Researcher: This site on dihydropteroate synthase asks a binder to match arginine-rich loops, acidic helical residues and exposed hydrophobic side chains all at once.

The target is: MPDDKPTKRPITGPAPRWAGFVLDRPHVMGILNVTADSFSDAGCYLTAEAAVEAGRAMAGAGADIIDVGGESTRPGASETPPAIEQARVIPVIRALAETGCVVSVDTRHAATMAAALDAGARIVNDVSGLAHDPASAPLVAARGCPVVLMHMRGTPATMASLARYADVVSEVASELSGLVAAALAAGIRRELIVLDPGFGFAKNPAQSVALLRDLPRLRALGFPLLAGLSRKGVIGALSGEREPAQRTPGSLAAGLWAVANGASILRVHDVAETVQALRVWHAIETAL

The starting 64-residue minibinder is: SRERRRRLLRMIAKLLDILEDLEEQKDEEDTEEVEETIKFVKDAIKFVQKLYLKAKKEDEDDDD

Backbone model:
Amino acid sequence: MPDDKPTKRPITGPAPRWAGFVLDRPHVMGILNVTADSFSDAGCYLTAEAAVEAGRAMAGAGADIIDVGGESTRPGASETPPAIEQARVIPVIRALAETGCVVSVDTRHAATMAAALDAGARIVNDVSGLAHDPASAPLVAARGCPVVLMHMRGTPATMASLARYADVVSEVASELSGLVAAALAAGIRRELIVLDPGFGFAKNPAQSVALLRDLPRLRALGFPLLAGLSRKGVIGALSGEREPAQRTPGSLAAGLWAVANGASILRVHDVAETVQALRVWHAIETAL
Amino acid sequence: SRERRRRLLRMIAKLLDILEDLEEQKDEEDTEEVEETIKFVKDAIKFVQKLYLKAKKEDEDDDD
């Protein structure tokens, strides 16, 4: 048996650099979804203005990154036309970037990636791992931007039926390695890549727990990890809390577990609460 | 006032966050009560949006 099992603090060398950050502490990515249907043209603009206000509040509460998405990726969600997606997110991205926020675009469409980067987004966050749109990987390579590659099988519309694994940790690790290989072959530099296990994307709660428990095996792929656990069904299944809005305590617990086991970035709804929890955790962890 | 408009925007943002959680709850367990609550929240968003537009127009008229 190998004697080199991953540790809680996996390295003693310099912390990785990514997207202008030194990942020497957990970083917080605030979730900003602009997916609600407009009731009118005026309603569409007001949704964007409300999202900007929310994004600024997240930044003020300590979010390092604001992740802006205009397409629902919930189980069963249909694909949003890129023009509609862009109308939702581009004004928000531009406004937040102009105030100095570090902005990520949550999209699987190359056209939206291009428009978002032009508007001032720094990071591409793609739930398909750049697999959905064949133009995405060349675009990211040409722009030289940081990217998050998430594991999923199928699409949000089809993924529930594909949550079948013989060994979920080994298969997710292998499939993430495949996404990395494709990104590198397209010319995306290794240091620009962060990996996301995709909790709840083509995984049932037990499969998500297995990934979370064995997170160090995913970290061993040699890339920083992003963990998105906030308010998700796995928190509900573990805690018995049926209402996503009431899952903040469980989301914090799972997030701290993820950080202790190799996650560098937490993708969360509850920014202020997460920042507070991480500060306490870090102070304890580094106490002399 | 500008502060009033910002408070209304924060209210819209909170309602949108609540709607997102309700849609997730519906995906996990769809009930008549969840669907009725979603409709109520959507109607509340529309109402607050109207209040914002009225406040914005009043502020623009006062500025000129």

Modeller: Every structure and binding change here is a computational prediction, not an observation. Each step is compared with the parent, the best design so far. Residues belong to the binder unless marked as the target's.

Researcher: In helix 1, E23 lies against target R74 and forms a salt bridge with it. Is E23->R likely to harm binding?

Modeller: No, it is predicted to be neutral, and the parent stays. R23 still rests on target R74, despite their like charges, and bridges to target D37. The new pairing may offset the lost one.

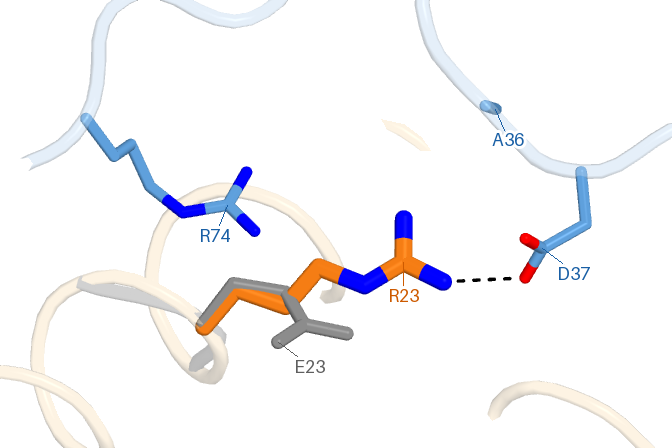
E23->R beside target A36, D37 and R74, with the old side chain gray, the new one orange and target residues blue. Dashes in these pictures mark polar contacts in a single prediction; only those that persist from model to model count as bonds in the text.

Researcher: Along helix 1, R6 pairs with target E53 near target R56, E23 pairs with target R74, and Q25 contacts target E243 and P244. Do R6->Y, E23->Q and Q25->W cost us anything?

Modeller: Yes, much of the predicted binding is lost, and no reliable pose emerges. Removing two salt bridges while adding bulk could explain it, but no single replacement can be blamed.

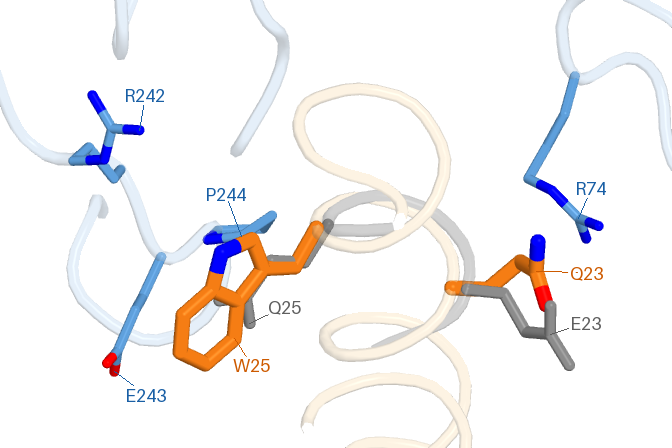
E23->Q and Q25->W laid onto the parent's pose, near target R74, R242, E243 and P244.

Researcher: E20 in helix 1 sits against target N33 and hydrogen-bonds to it. Estimate whether E20->I improves, impairs or maintains binding.

Modeller: It is expected to impair binding severely, leaving the binder's placement uncertain. Isoleucine's side chain cannot hydrogen-bond, which suggests this spot needs a polar partner for the target's amide.

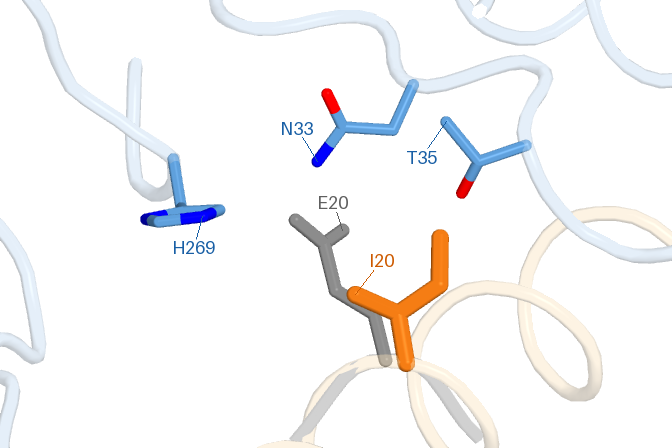
E20->I with target N33, T35 and H269.

Researcher: K46 in helix 2 leans on target F39. How does K46->E alter recognition?

Modeller: Predicted recognition is about unchanged, so we keep the parent. E46 has no stable target contact, and Q25 loses touch with target E243. The lysine's contact seems dispensable.

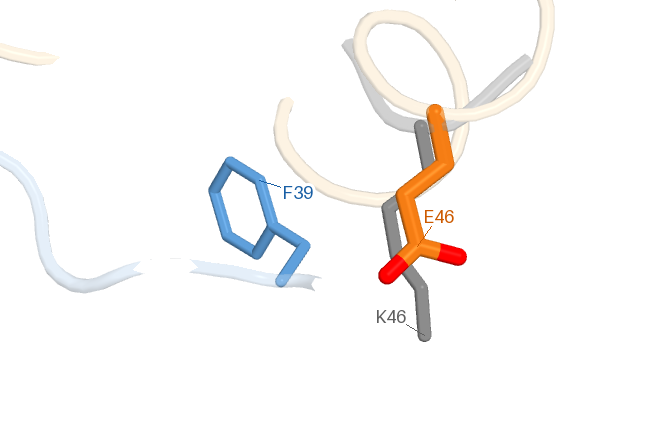
K46->E with target F39.

Researcher: Y52 in helix 2 covers target L46 and hydrogen-bonds to target E49. With Y52->Q, is binding tightened or loosened?

Modeller: Greatly loosened, going by the prediction, with no dependable pose. Glutamine can hydrogen-bond too, but probably lacks the reach and broad ring that let tyrosine serve both neighbours.

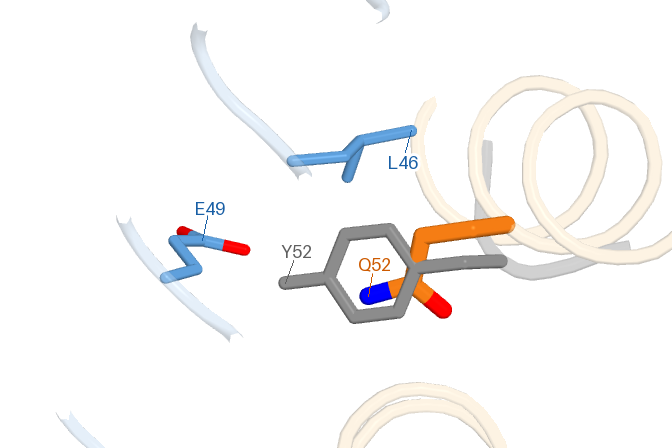
Y52->Q beside target L46 and E49.

Researcher: D17 in helix 1 makes a salt bridge with target R231. Is D17->Y likely to be harmful?

Modeller: Yes, it is predicted to be very harmful. Without a trustworthy pose, this step cannot separate the effect of losing the charge from that of adding a large ring.

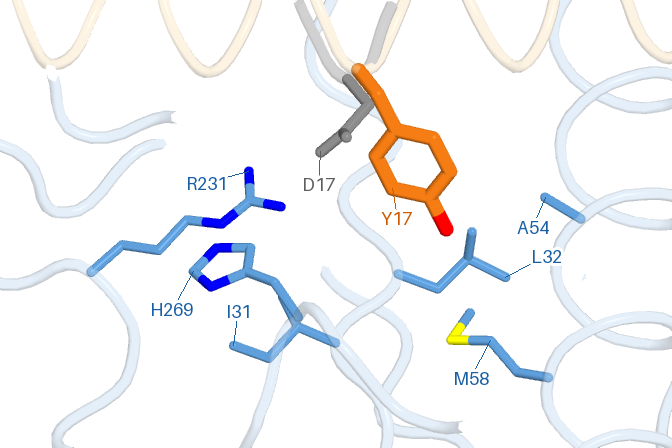
D17->Y among target I31, L32, A54, M58, R231 and H269.

Researcher: In helix 1, L9 touches target E49 and A50, and E20 bonds to target N33. D21 pairs with target R231 and meets target P244 and A245. Do L9->F, E20->T and D21->K cost any binding?

Modeller: Yes, the computed loss is large, and the binder has no settled position. Lysine facing arginine may be repelled, and threonine may fall short of target N33, though the effects are not separable.

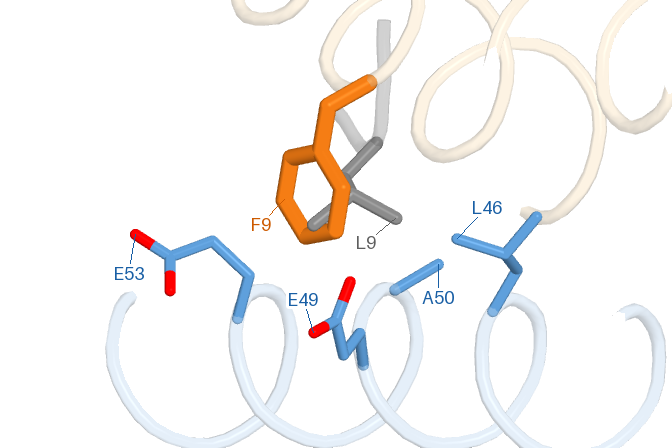
L9->F near target L46, E49, A50 and E53.

Researcher: Also in helix 1, A13 rests on target A50, E23 pairs with target R74, and E24 touches target P244. What is your estimate for A13->R, E23->L and E24->F?

Modeller: Modelled binding is heavily impaired, and the contacts cannot be resolved. Arginine may not fit where alanine sits, but either new hydrophobic residue could also suit the charged loops poorly.

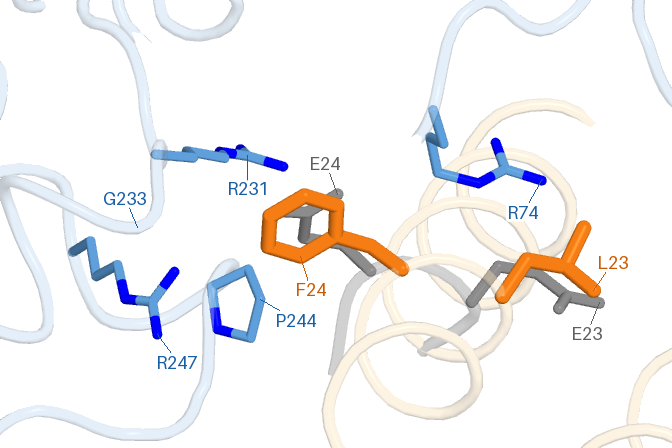
E24->F and E23->L near target R74, R231, P244 and R247.

Researcher: R10 in helix 1 bridges to target E53. In helix 2, L53 meets target L46, while K56 has no lasting contact. How do R10->K, L53->V and K56->M alter recognition?

Modeller: Predicted recognition worsens sharply, with no convincing pose. Two replacements look conservative, yet both shorten a contacting side chain, which might matter. The cause remains open.

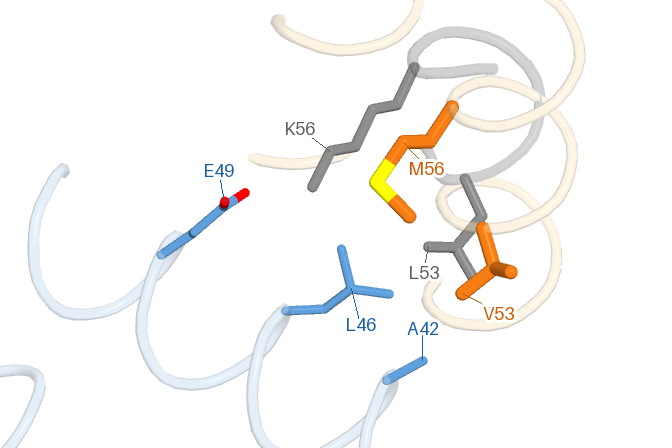
L53->V and K56->M with target A42, L46 and E49.

Researcher: On helix 1, R10 and D17 form salt bridges with target E53 and R231 respectively, and E24 touches target P244. With R10->L, D17->Q and E24->Q, is binding tightened or loosened?

Modeller: Greatly tightened in the prediction, and this becomes the parent. L10 lies against target E53, while Q17 only grazes target R231 and H269. Q24 keeps target P244 and adds a hydrogen bond to the backbone of target R231. D21 stops packing against target P244, as does E23 against target R74.

The backbone bond may help, as may having fewer charges to strip of water, but credit belongs to the three together. Those two salt bridges appear unnecessary in this combination.

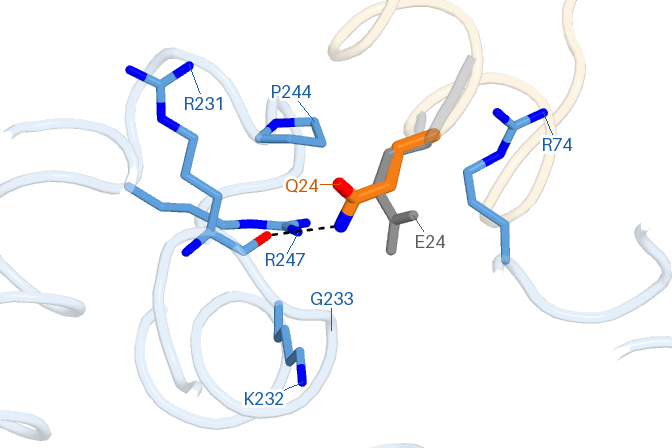
E24->Q among target R74, R231, K232, G233, P244 and R247.

Researcher: L10 now contacts target E53, Q24 bonds to the target backbone, and loop residue E29 pairs with target R242. Are L10->F, Q24->E and E29->D likely to be harmful?

Modeller: Yes, predicted binding is far weaker. F10 only brushes target E53, E24 keeps target P244 without the backbone bond, and D29 has no steady partner. Packing shifts too: L16 gains target T47 and D27 gains target R74, while D21 loses target R231 and Q25 loses target E243. Several weakened contacts may add up.

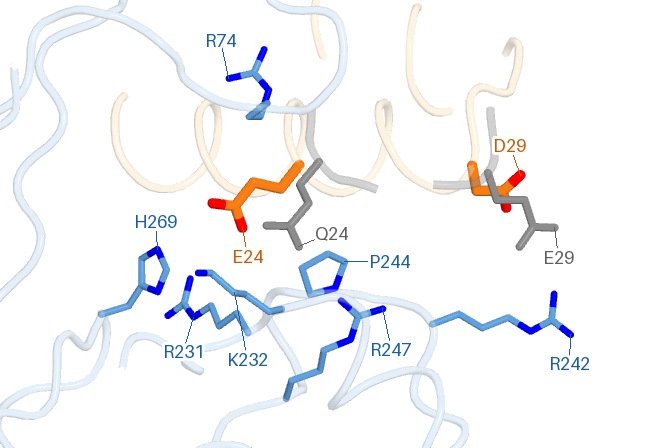
Q24->E and E29->D near target R231, R242, P244 and R247.

Researcher: L9 in helix 1 sits against target E49, A50 and E53 in this parent. Does L9->K cost us anything?

Modeller: Yes, a great deal of computed binding. K9 touches only target E49 and forms no salt bridge. Despite its acids, this patch seems to reward hydrophobic packing against the alanine and the glutamates' carbon chains.

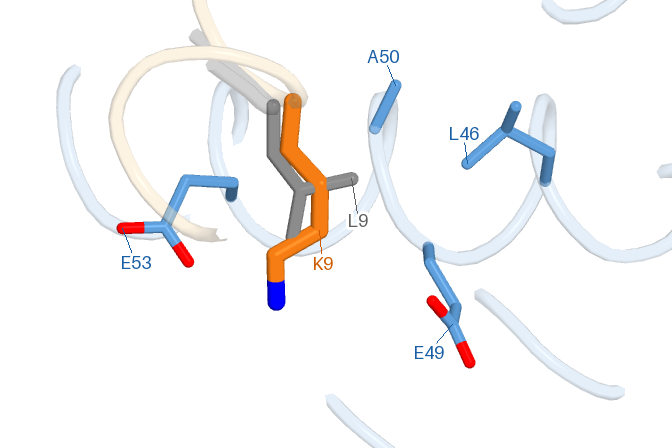
L9->K beside target L46, E49, A50 and E53.

Researcher: Q49 in helix 2 contacts target L46. Estimate whether Q49->M improves, impairs or maintains binding.

Modeller: It is expected to improve binding, and M49 is carried into the new parent. It reaches target F39 and G43 as well as target L46, and L16 also gains contact with target F39. A flexible nonpolar chain probably fills this hydrophobic patch better than an amide.

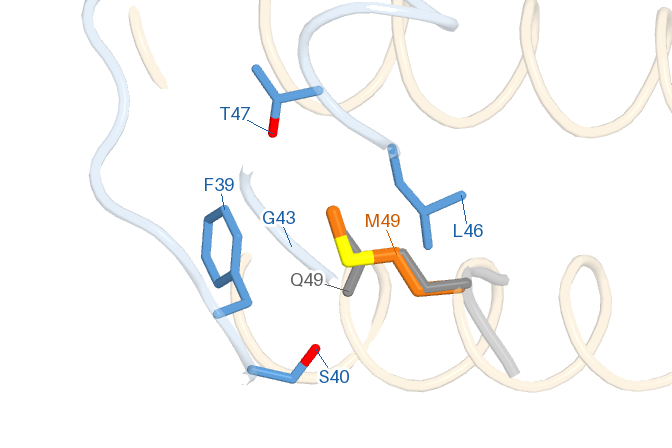
Q49->M among target F39, S40, G43, L46 and T47.

Researcher: In the loop, E29 still bridges to target R242. How does E29->D alone alter recognition?

Modeller: Modelled recognition is essentially unchanged, and the parent keeps E29. The shorter D29 scarcely reaches target R242, and K42 loses contact with target F39. The bridge seems to matter little, which points to L10->F or Q24->E in the earlier combined loss, although that parent was different.

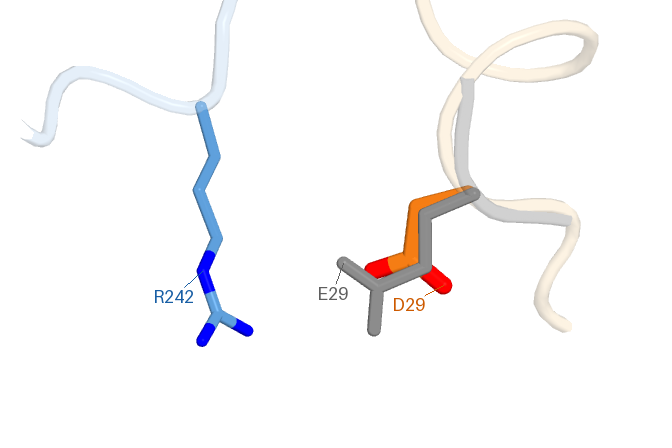
E29->D with target R242.

Researcher: In helix 1, R6 pairs with target E53, I12 rests on target A50, and Q24 meets target P244 and the backbone of target R231. Do R6->F, I12->M and Q24->R tighten or loosen binding?

Modeller: They loosen predicted binding drastically, leaving no credible pose. Placing arginine among the target's basic residues is a plausible cause, but the other two replacements may contribute.

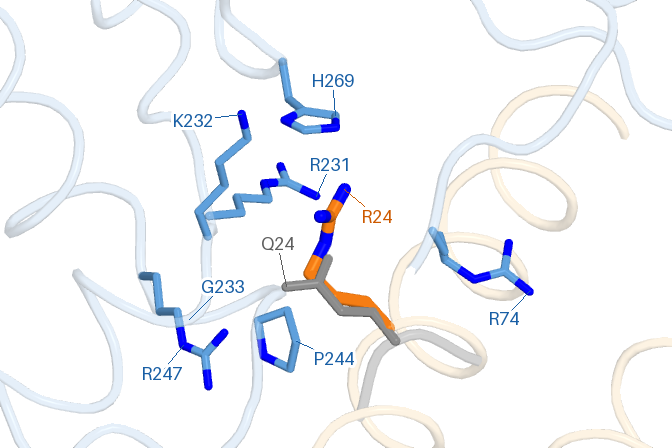
Q24->R near target R74, R231, K232, P244 and R247.

Researcher: Take Q24 alone, with that same backbone bond and proline contact. Is Q24->D likely to be harmful?

Modeller: Yes, binding is predicted to weaken. D24 retains target P244 and gains a salt bridge with target R74, but loses the backbone bond. Glutamine's length and ability to donate a hydrogen bond seem worth more here than a complementary charge.

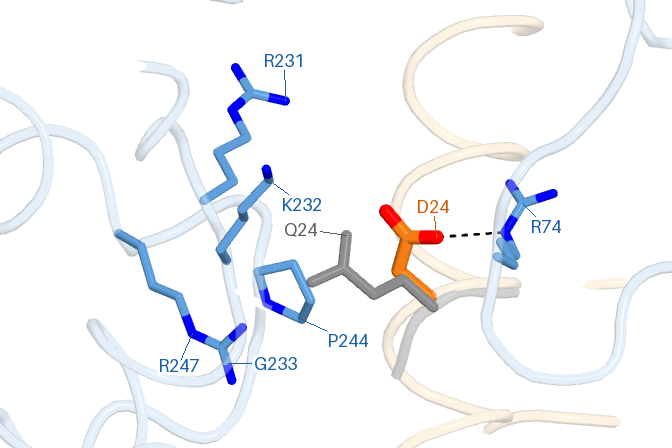
Q24->D beside target R74, R231, G233 and P244.

Researcher: In helix 1, E20 bonds to target N33 and D27 pairs with target R74. In helix 2, Y52 engages target L46 and E49. Do E20->Y, D27->Y and Y52->N cost any binding?

Modeller: Yes, the predicted loss is large, and the binder cannot be placed reliably. That fits the earlier single replacements at positions 20 and 52, while telling us little about D27 itself.

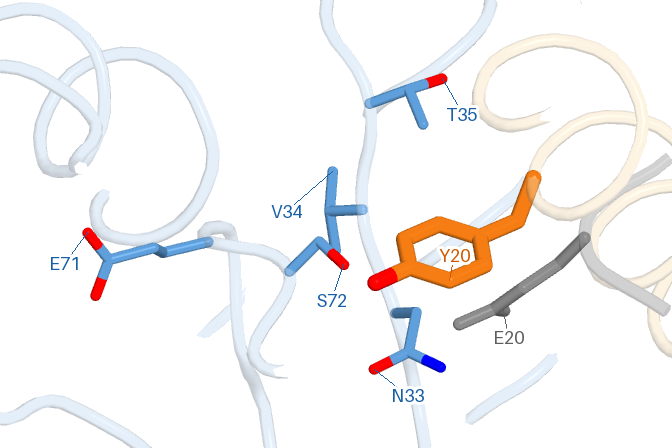
E20->Y with target N33, V34, T35, E71 and S72.

Researcher: Which design is best overall?

Modeller: The one carrying R10->L, D17->Q, E24->Q and Q49->M. It is predicted to bind far better than the start, with a confidently modelled interface.

Its sequence is: SRERRRRLLLMIAKLLQILEDLEQQKDEEDTEEVEETIKFVKDAIKFVMKLYLKAKKEDEDDDD

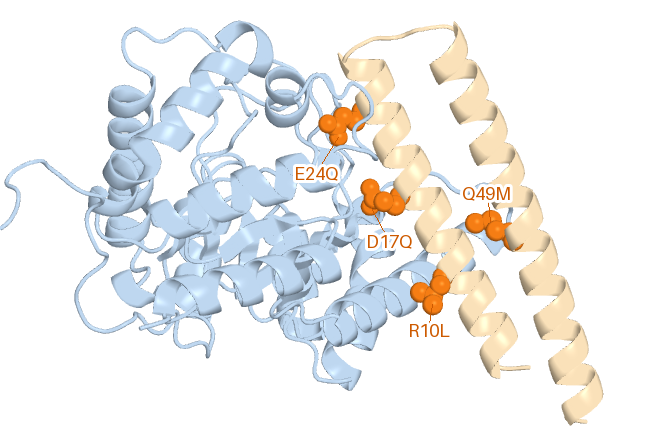
The whole final complex, with the target pale blue, the binder pale orange and side chains that differ from the start as orange spheres.

Researcher: What does this target want from a binder?

Modeller: The predictions favor hydrophobic packing alongside well-placed hydrogen bonds. Single replacements support leucine at 9 against target E49, A50 and E53, methionine at 49 over target F39, G43 and L46, and tyrosine at 52 spanning target L46 and E49. They also favor glutamate at 20 for target N33 and glutamine at 24 for the backbone of target R231.

L10 and Q17 are supported only as part of a group. D21, D27 and E28 offer acids to target R231, R74 and R247 respectively, though none is changed alone. Positions 23, 29 and 46 each tolerate the one replacement tried singly.

The predictions argue against lysine at 9, tyrosine at 17, isoleucine at 20, an acid at 24 and giving up the ring at 52. They favor keeping close packing and hydrogen bonds over adding a charge simply because its opposite lies nearby.